Researcher: How does a nanobody grip a site where exposed strand backbone and greasy side chains lie among charged residues? The target is a phosphoribulokinase/uridine kinase domain-containing protein from Nostocales.

Target: MSDTRSSVIETIADTLIERAVALPSRVLRVAVTGITASGKSTLAQEVEQTLAKRGRSCINIAVDDFHNPRSLRHRRGRESAEGYYFDAYNYPLLIKLVLAPLGSGGNLVYQARGFDLETDALLEDEPKKANPGDIFLFAASFLLRPELVSYFDYRIYVDTDFEVAEQRGVNRDAAQLGSRENALHLYRQRYHAAQRIYFAQSNPVQHADALVKNNNLEEPILFFRAYH

Starting nanobody, numbered sequentially along its chain: QVQLQESGGGLVQPGGSLRLSCAASGDTSSINAVGWYRQAPGHQRELVAVKFSDGTEFYTESVKGRFTISRDNARKMVYLQMNSLKPEDTAVYYCNAARWSGGRSYSNGDHYWGQGTQVTVSS

Modeller: No binder here has been made or assayed; structures and outcomes alike are computed. Initially, binder E57, Y59 and E61, in CDR2 and the adjoining framework, pair backbones with target A226, F224 and L222, while CDR3 reaches target D159, F162 and F199. Each round mutates the running best, which changes only upon a predicted improvement.

Researcher: Binder E57 makes that backbone hydrogen bond to target A226. Is binding worse or better with E57S?

Modeller: Far worse, by prediction. No reliable pose emerges. Serine has the same backbone, so that bond alone cannot explain the loss.

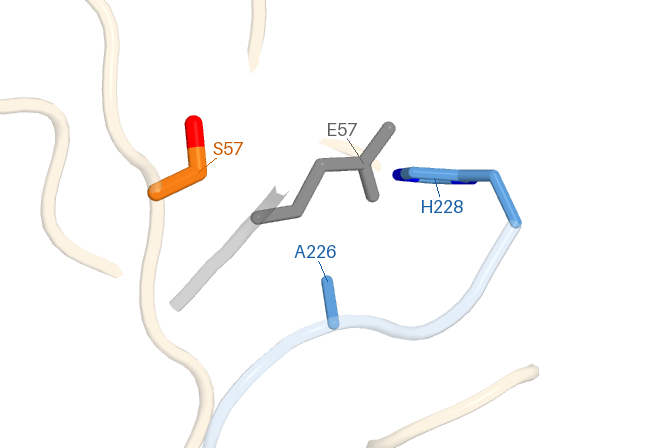
E57S near target A226 and H228, with the old side chain gray, the new one orange and target residues blue. The close-ups each come from a single predicted structure, whose polar contacts are dashed; only those that persist from model to model count as bonds in the text.

Researcher: In CDR3, R104 only grazes target F199. Could R104W give a tighter hold?

Modeller: No, a looser hold is predicted. Tryptophan rests against F199, and the binder adds contacts elsewhere with target D161, V205 and F223. These gains leave the decline unexplained.

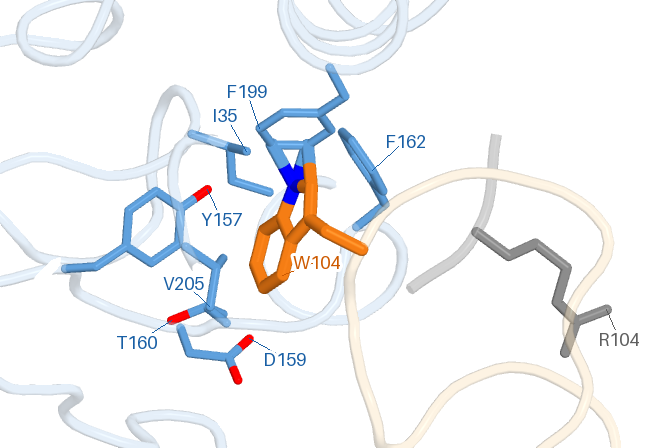
R104W near target Y157, F162 and F199, with the old binder laid onto the new pose.

Researcher: CDR2's Y59 pairs with target F224's backbone and leans on A226. Is Y59H favourable or unfavourable for binding?

Modeller: Unfavourable, as modelled. The backbone bond survives, but the A226 packing goes, perhaps because the smaller ring falls short. Binder T56 gains a hydrogen bond to target R225, while binder S107 loses one to K213.

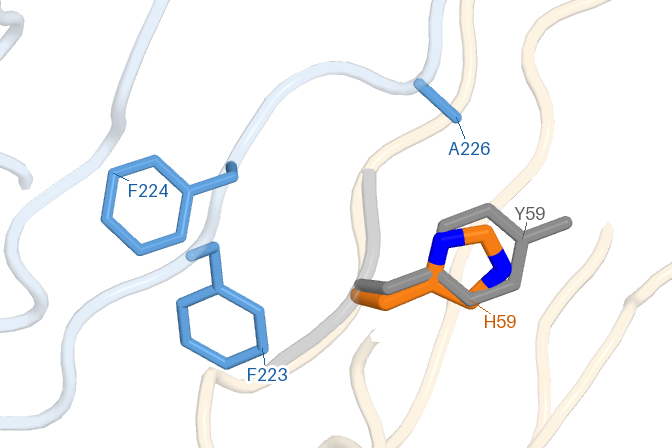
Y59H beside target F223, F224 and A226.

Researcher: S105 in CDR3 sits against target F199. What would you expect from S105R?

Modeller: Expect much weaker binding, likely. The complex has no dependable pose; a long, charged side chain may not fit where serine meets that aromatic ring.

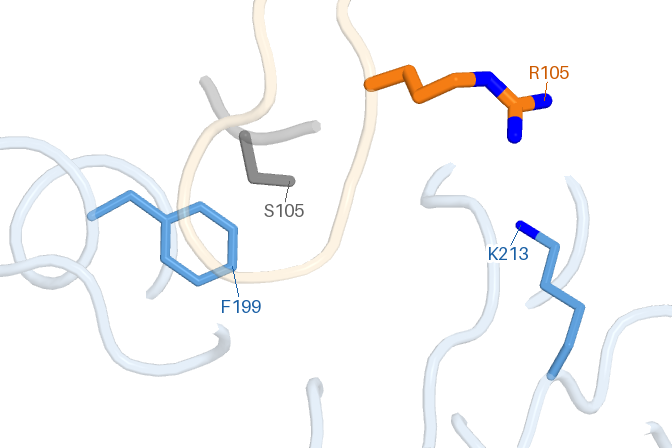
S105R laid onto the earlier pose, near target F199 and K213.

Researcher: CDR2's F58 nestles among target A208, L211, F224 and R225. Is binding worse or better with F58L?

Modeller: Far worse in the prediction, with no convincing placement. Leucine is still hydrophobic, which suggests that the flat ring's shape matters too.

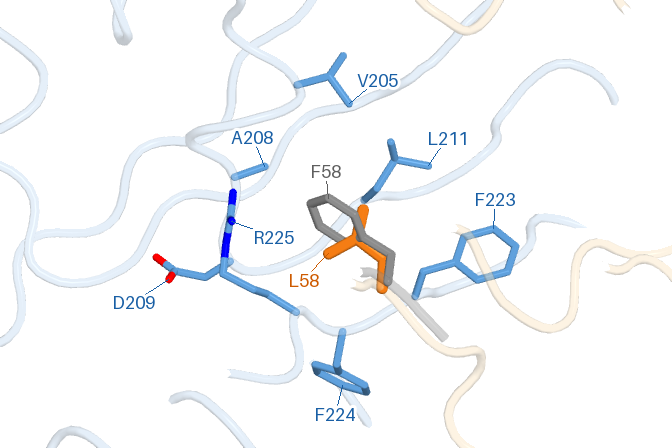
F58L among target A208, L211, F224 and R225.

Researcher: S107 in CDR3 hydrogen-bonds to target D159 and K213. Could S107H tighten the hold?

Modeller: No, the computed hold is much looser. Histidine keeps the D159 bond and touches D159 and V205, but loses K213. Binder F52 and T56 also gain contacts. Possibly a small hydroxyl fits this charged pair better than a ring does.

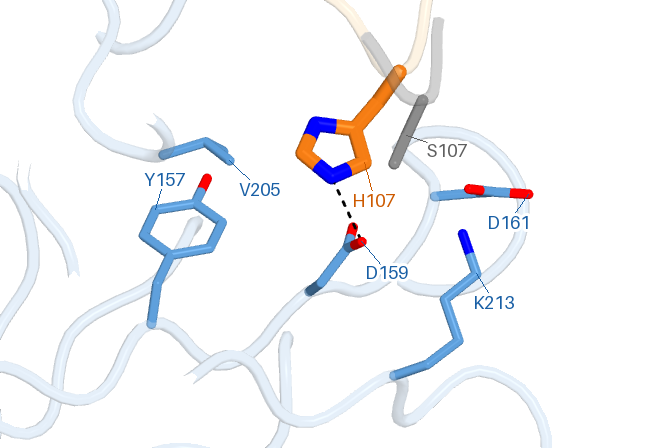
S107H near target D159, V205 and K213.

Researcher: Back to binder F58, against target A208, L211, F224 and R225. Is F58Y favourable or unfavourable?

Modeller: Strongly unfavourable for predicted binding, and no trustworthy pose appears. Tyrosine adds only a hydroxyl, which may lack room or a hydrogen-bonding partner here.

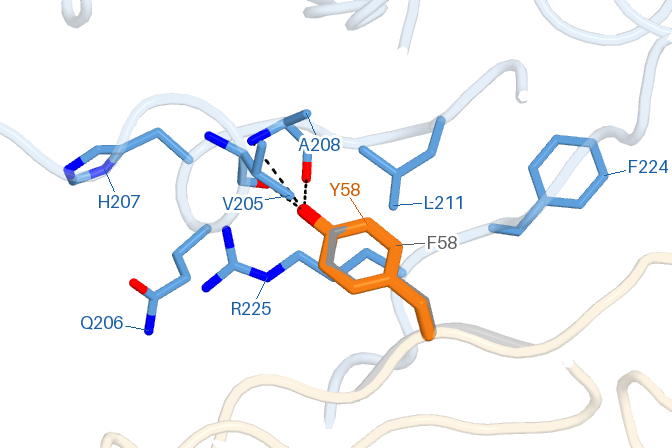
F58Y near target A208, L211, F224 and R225.

Researcher: Y106 in CDR3 has no consistent target contact. What would you expect from Y106L?

Modeller: Expect stronger binding, probably; Y106L joins the running best. Its backbone hydrogen-bonds to target D159 and its side chain meets L211 and F223, so leucine may seat the loop on that greasy patch. Binder F52 shifts from target Q206 to V205, and binder F58 adds V205 and F223. Binder S105 loses target F199, and S107 its bond to D159.

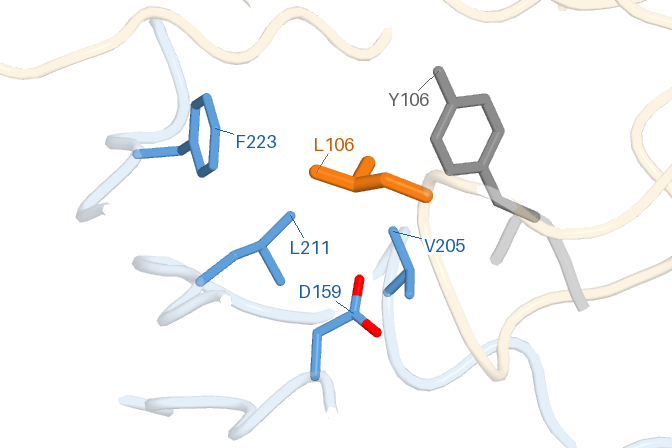
Y106L near target D159, V205, L211 and F223.

Researcher: CDR2's D54 now touches and hydrogen-bonds to target Q206. Is binding worse or better with D54S?

Modeller: Predicted to be far worse, without a reliable pose. Aspartate's carboxylate may be a better partner for the glutamine amide than serine's shorter side chain.

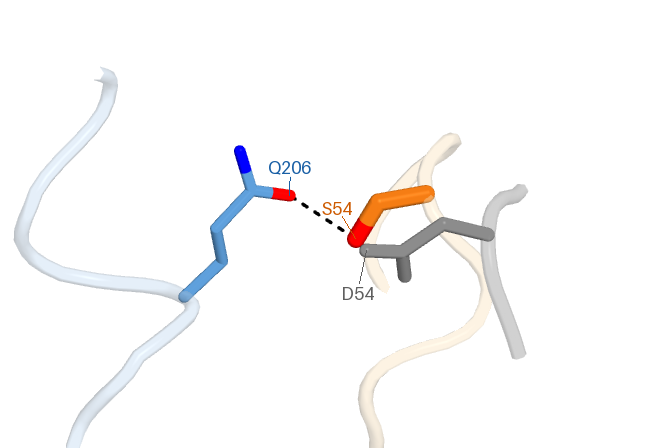
D54S beside target Q206.

Researcher: Binder F58 now contacts target V205, A208, L211, F223, F224 and R225. Could F58S give a tighter hold?

Modeller: No, the modelled hold is far looser. The binder adopts a different pose, with serine bonding to the backbone of target A52 and K53 and resting on K53. Losing the ring probably removes an anchor for the original site.

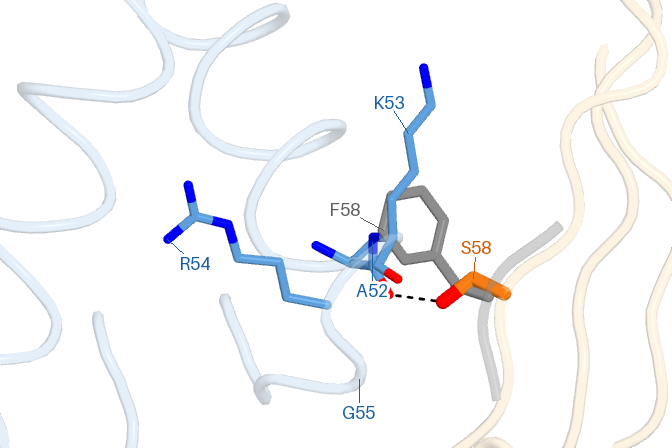
F58S near target A52 and K53, with the old binder laid onto the new pose.

Researcher: In the running best, binder R104 lies against target F162 and F199, and its backbone bonds to Y157. Is R104G favourable or unfavourable?

Modeller: Favourable, by prediction, so R104G is carried forward. Glycine merely brushes target Y157, D159, F199 and V205, and binder G103 loses a backbone bond to V205. The contacts don't explain the gain; perhaps a bulky, charged residue is costly beside these aromatics.

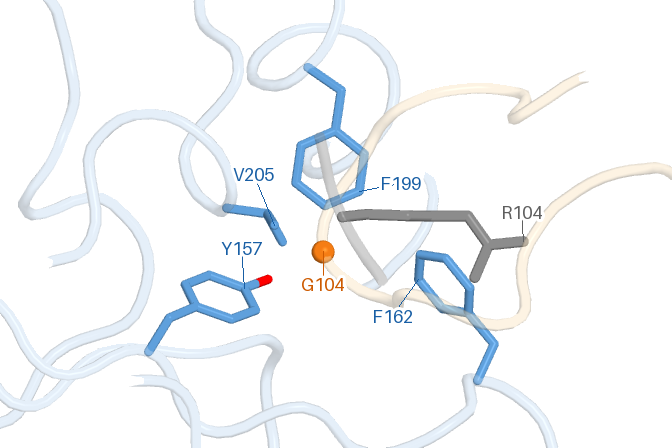
R104G near target Y157, F162, F199 and V205.

Researcher: With binder G104 just skimming those target residues, what would you expect from G104L?

Modeller: Expect roughly unchanged binding, so glycine stays. Leucine contacts target F162, Q195, Y198, F199 and P204, and the backbone bonds to Y157 and V205 return. Smallness therefore seems inessential. Shedding arginine may be what helps, while tryptophan, tried in an earlier setting, may be too large.

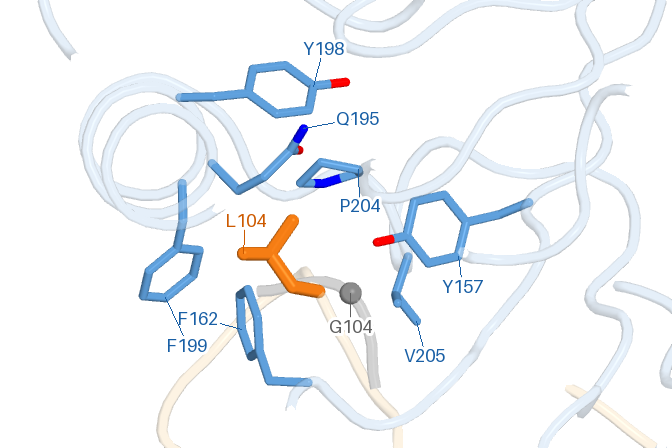
G104L among target F162, Q195, Y198, F199 and P204.

Researcher: Binder F58 still occupies the patch around target L211 and F223. Is binding worse or better with F58V?

Modeller: Far worse, as computed, with no credible pose. Short, branched valine probably cannot span the surface that the ring covers.

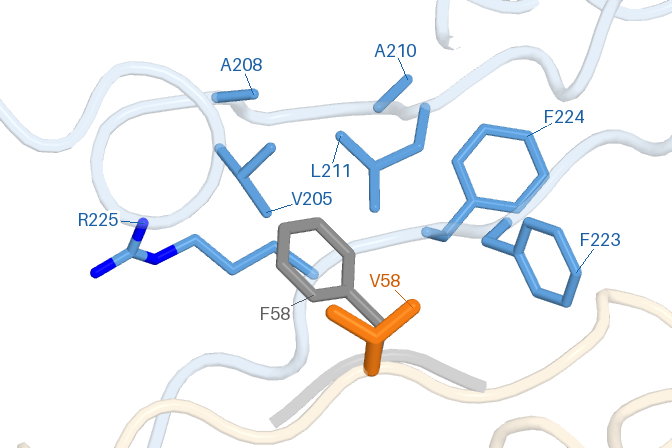
F58V laid onto the earlier pose, near target A208, L211 and F223.

Researcher: S101 in CDR3 makes no lasting target contact. Could S101P tighten the hold?

Modeller: Yes, a tighter hold is predicted, and S101P enters the running best. Proline has no lasting contact either, but binder G104 gains a backbone bond to target Y157, while binder F58 loses V205. Proline restricts backbone rotation, so it may steady a useful loop shape.

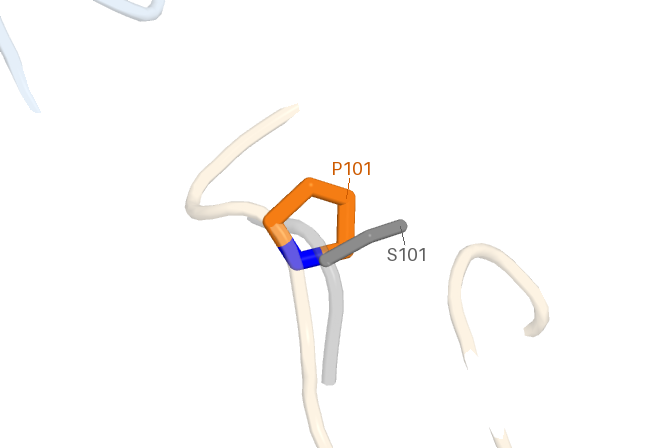
S101P, with no target residue close enough to draw.

Researcher: Binder F58 now meets target A208, A210, L211, F223, F224 and R225. Is F58H favourable or unfavourable?

Modeller: Very unfavourable in the prediction, and the placement is uncertain. Histidine is aromatic but smaller and more polar, apparently a poor match for this largely nonpolar patch.

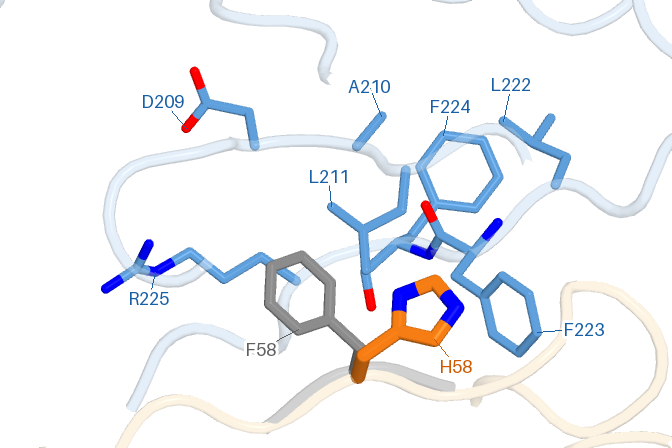
F58H laid onto the earlier pose, near target A210, L211, F223 and F224.

Researcher: Binder L106's only steady contact is now its backbone bond to target D159. What would you expect from L106A?

Modeller: Expect much weaker binding, likely. That bond disappears, binder W100 leaves target V205 and Q206, and binder G104 loses its bond to Y157, though F58 regains target V205. Leucine may support the whole loop's arrangement in a way that neither alanine nor the original tyrosine does.

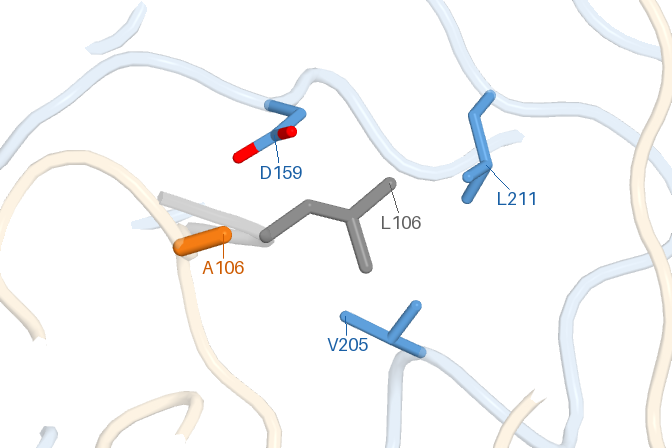
L106A near target D159, V205 and L211.

Researcher: Binder D54 still hydrogen-bonds to target Q206. With R104G+S101P now present, is binding worse or better with D54S?

Modeller: Worse, by prediction, though less sharply than in the earlier round. Serine also bonds to Q206, so the contacts don't explain the loss; the charged acceptor may simply make a better bond.

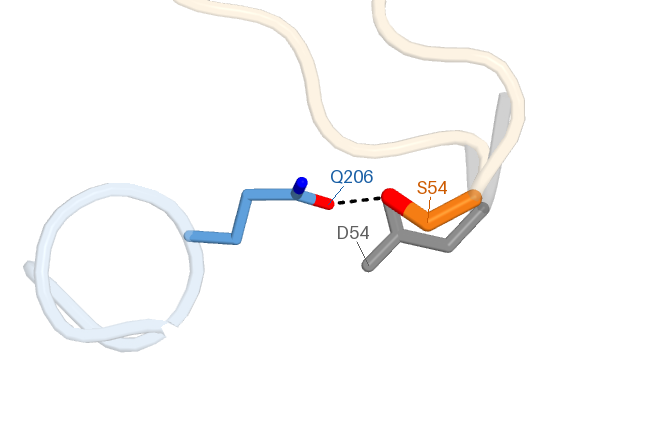
D54S next to target Q206.

Researcher: Which design comes out best overall?

Modeller: The one carrying S101P+R104G+Y106L, predicted to bind far better than the start, with a confidently modelled interface.

Final nanobody: QVQLQESGGGLVQPGGSLRLSCAASGDTSSINAVGWYRQAPGHQRELVAVKFSDGTEFYTESVKGRFTISRDNARKMVYLQMNSLKPEDTAVYYCNAARWPGGGSLSNGDHYWGQGTQVTVSS

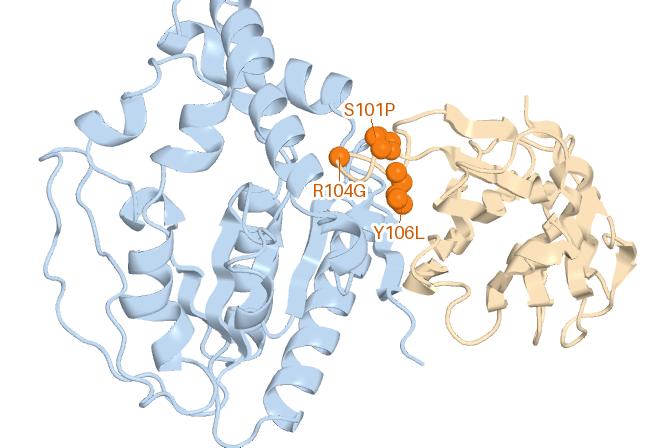
The final complex, with the target pale blue, the binder pale orange and the S101P+R104G+Y106L positions as orange spheres.

Researcher: What does this target want from a binder?

Modeller: The predictions favour backbone pairing from binder E57, Y59 and E61 to target A226, F224 and L222, with glutamate kept at 57 and tyrosine at 59. They favour phenylalanine at 58 against the patch around target L211, over leucine, valine, serine, tyrosine or histidine, and aspartate at 54 facing target Q206.

In CDR3, they favour proline at 101, glycine or leucine at 104, and leucine at 106. In the final model, binder W100 rests on target V205 and Q206, S105 bonds to target D159, D161 and K213, and S107 to target D161. The predictions argue against arginine or tryptophan at 104, alanine at 106, and bulky replacements for those serines, even where a mutation adds contacts.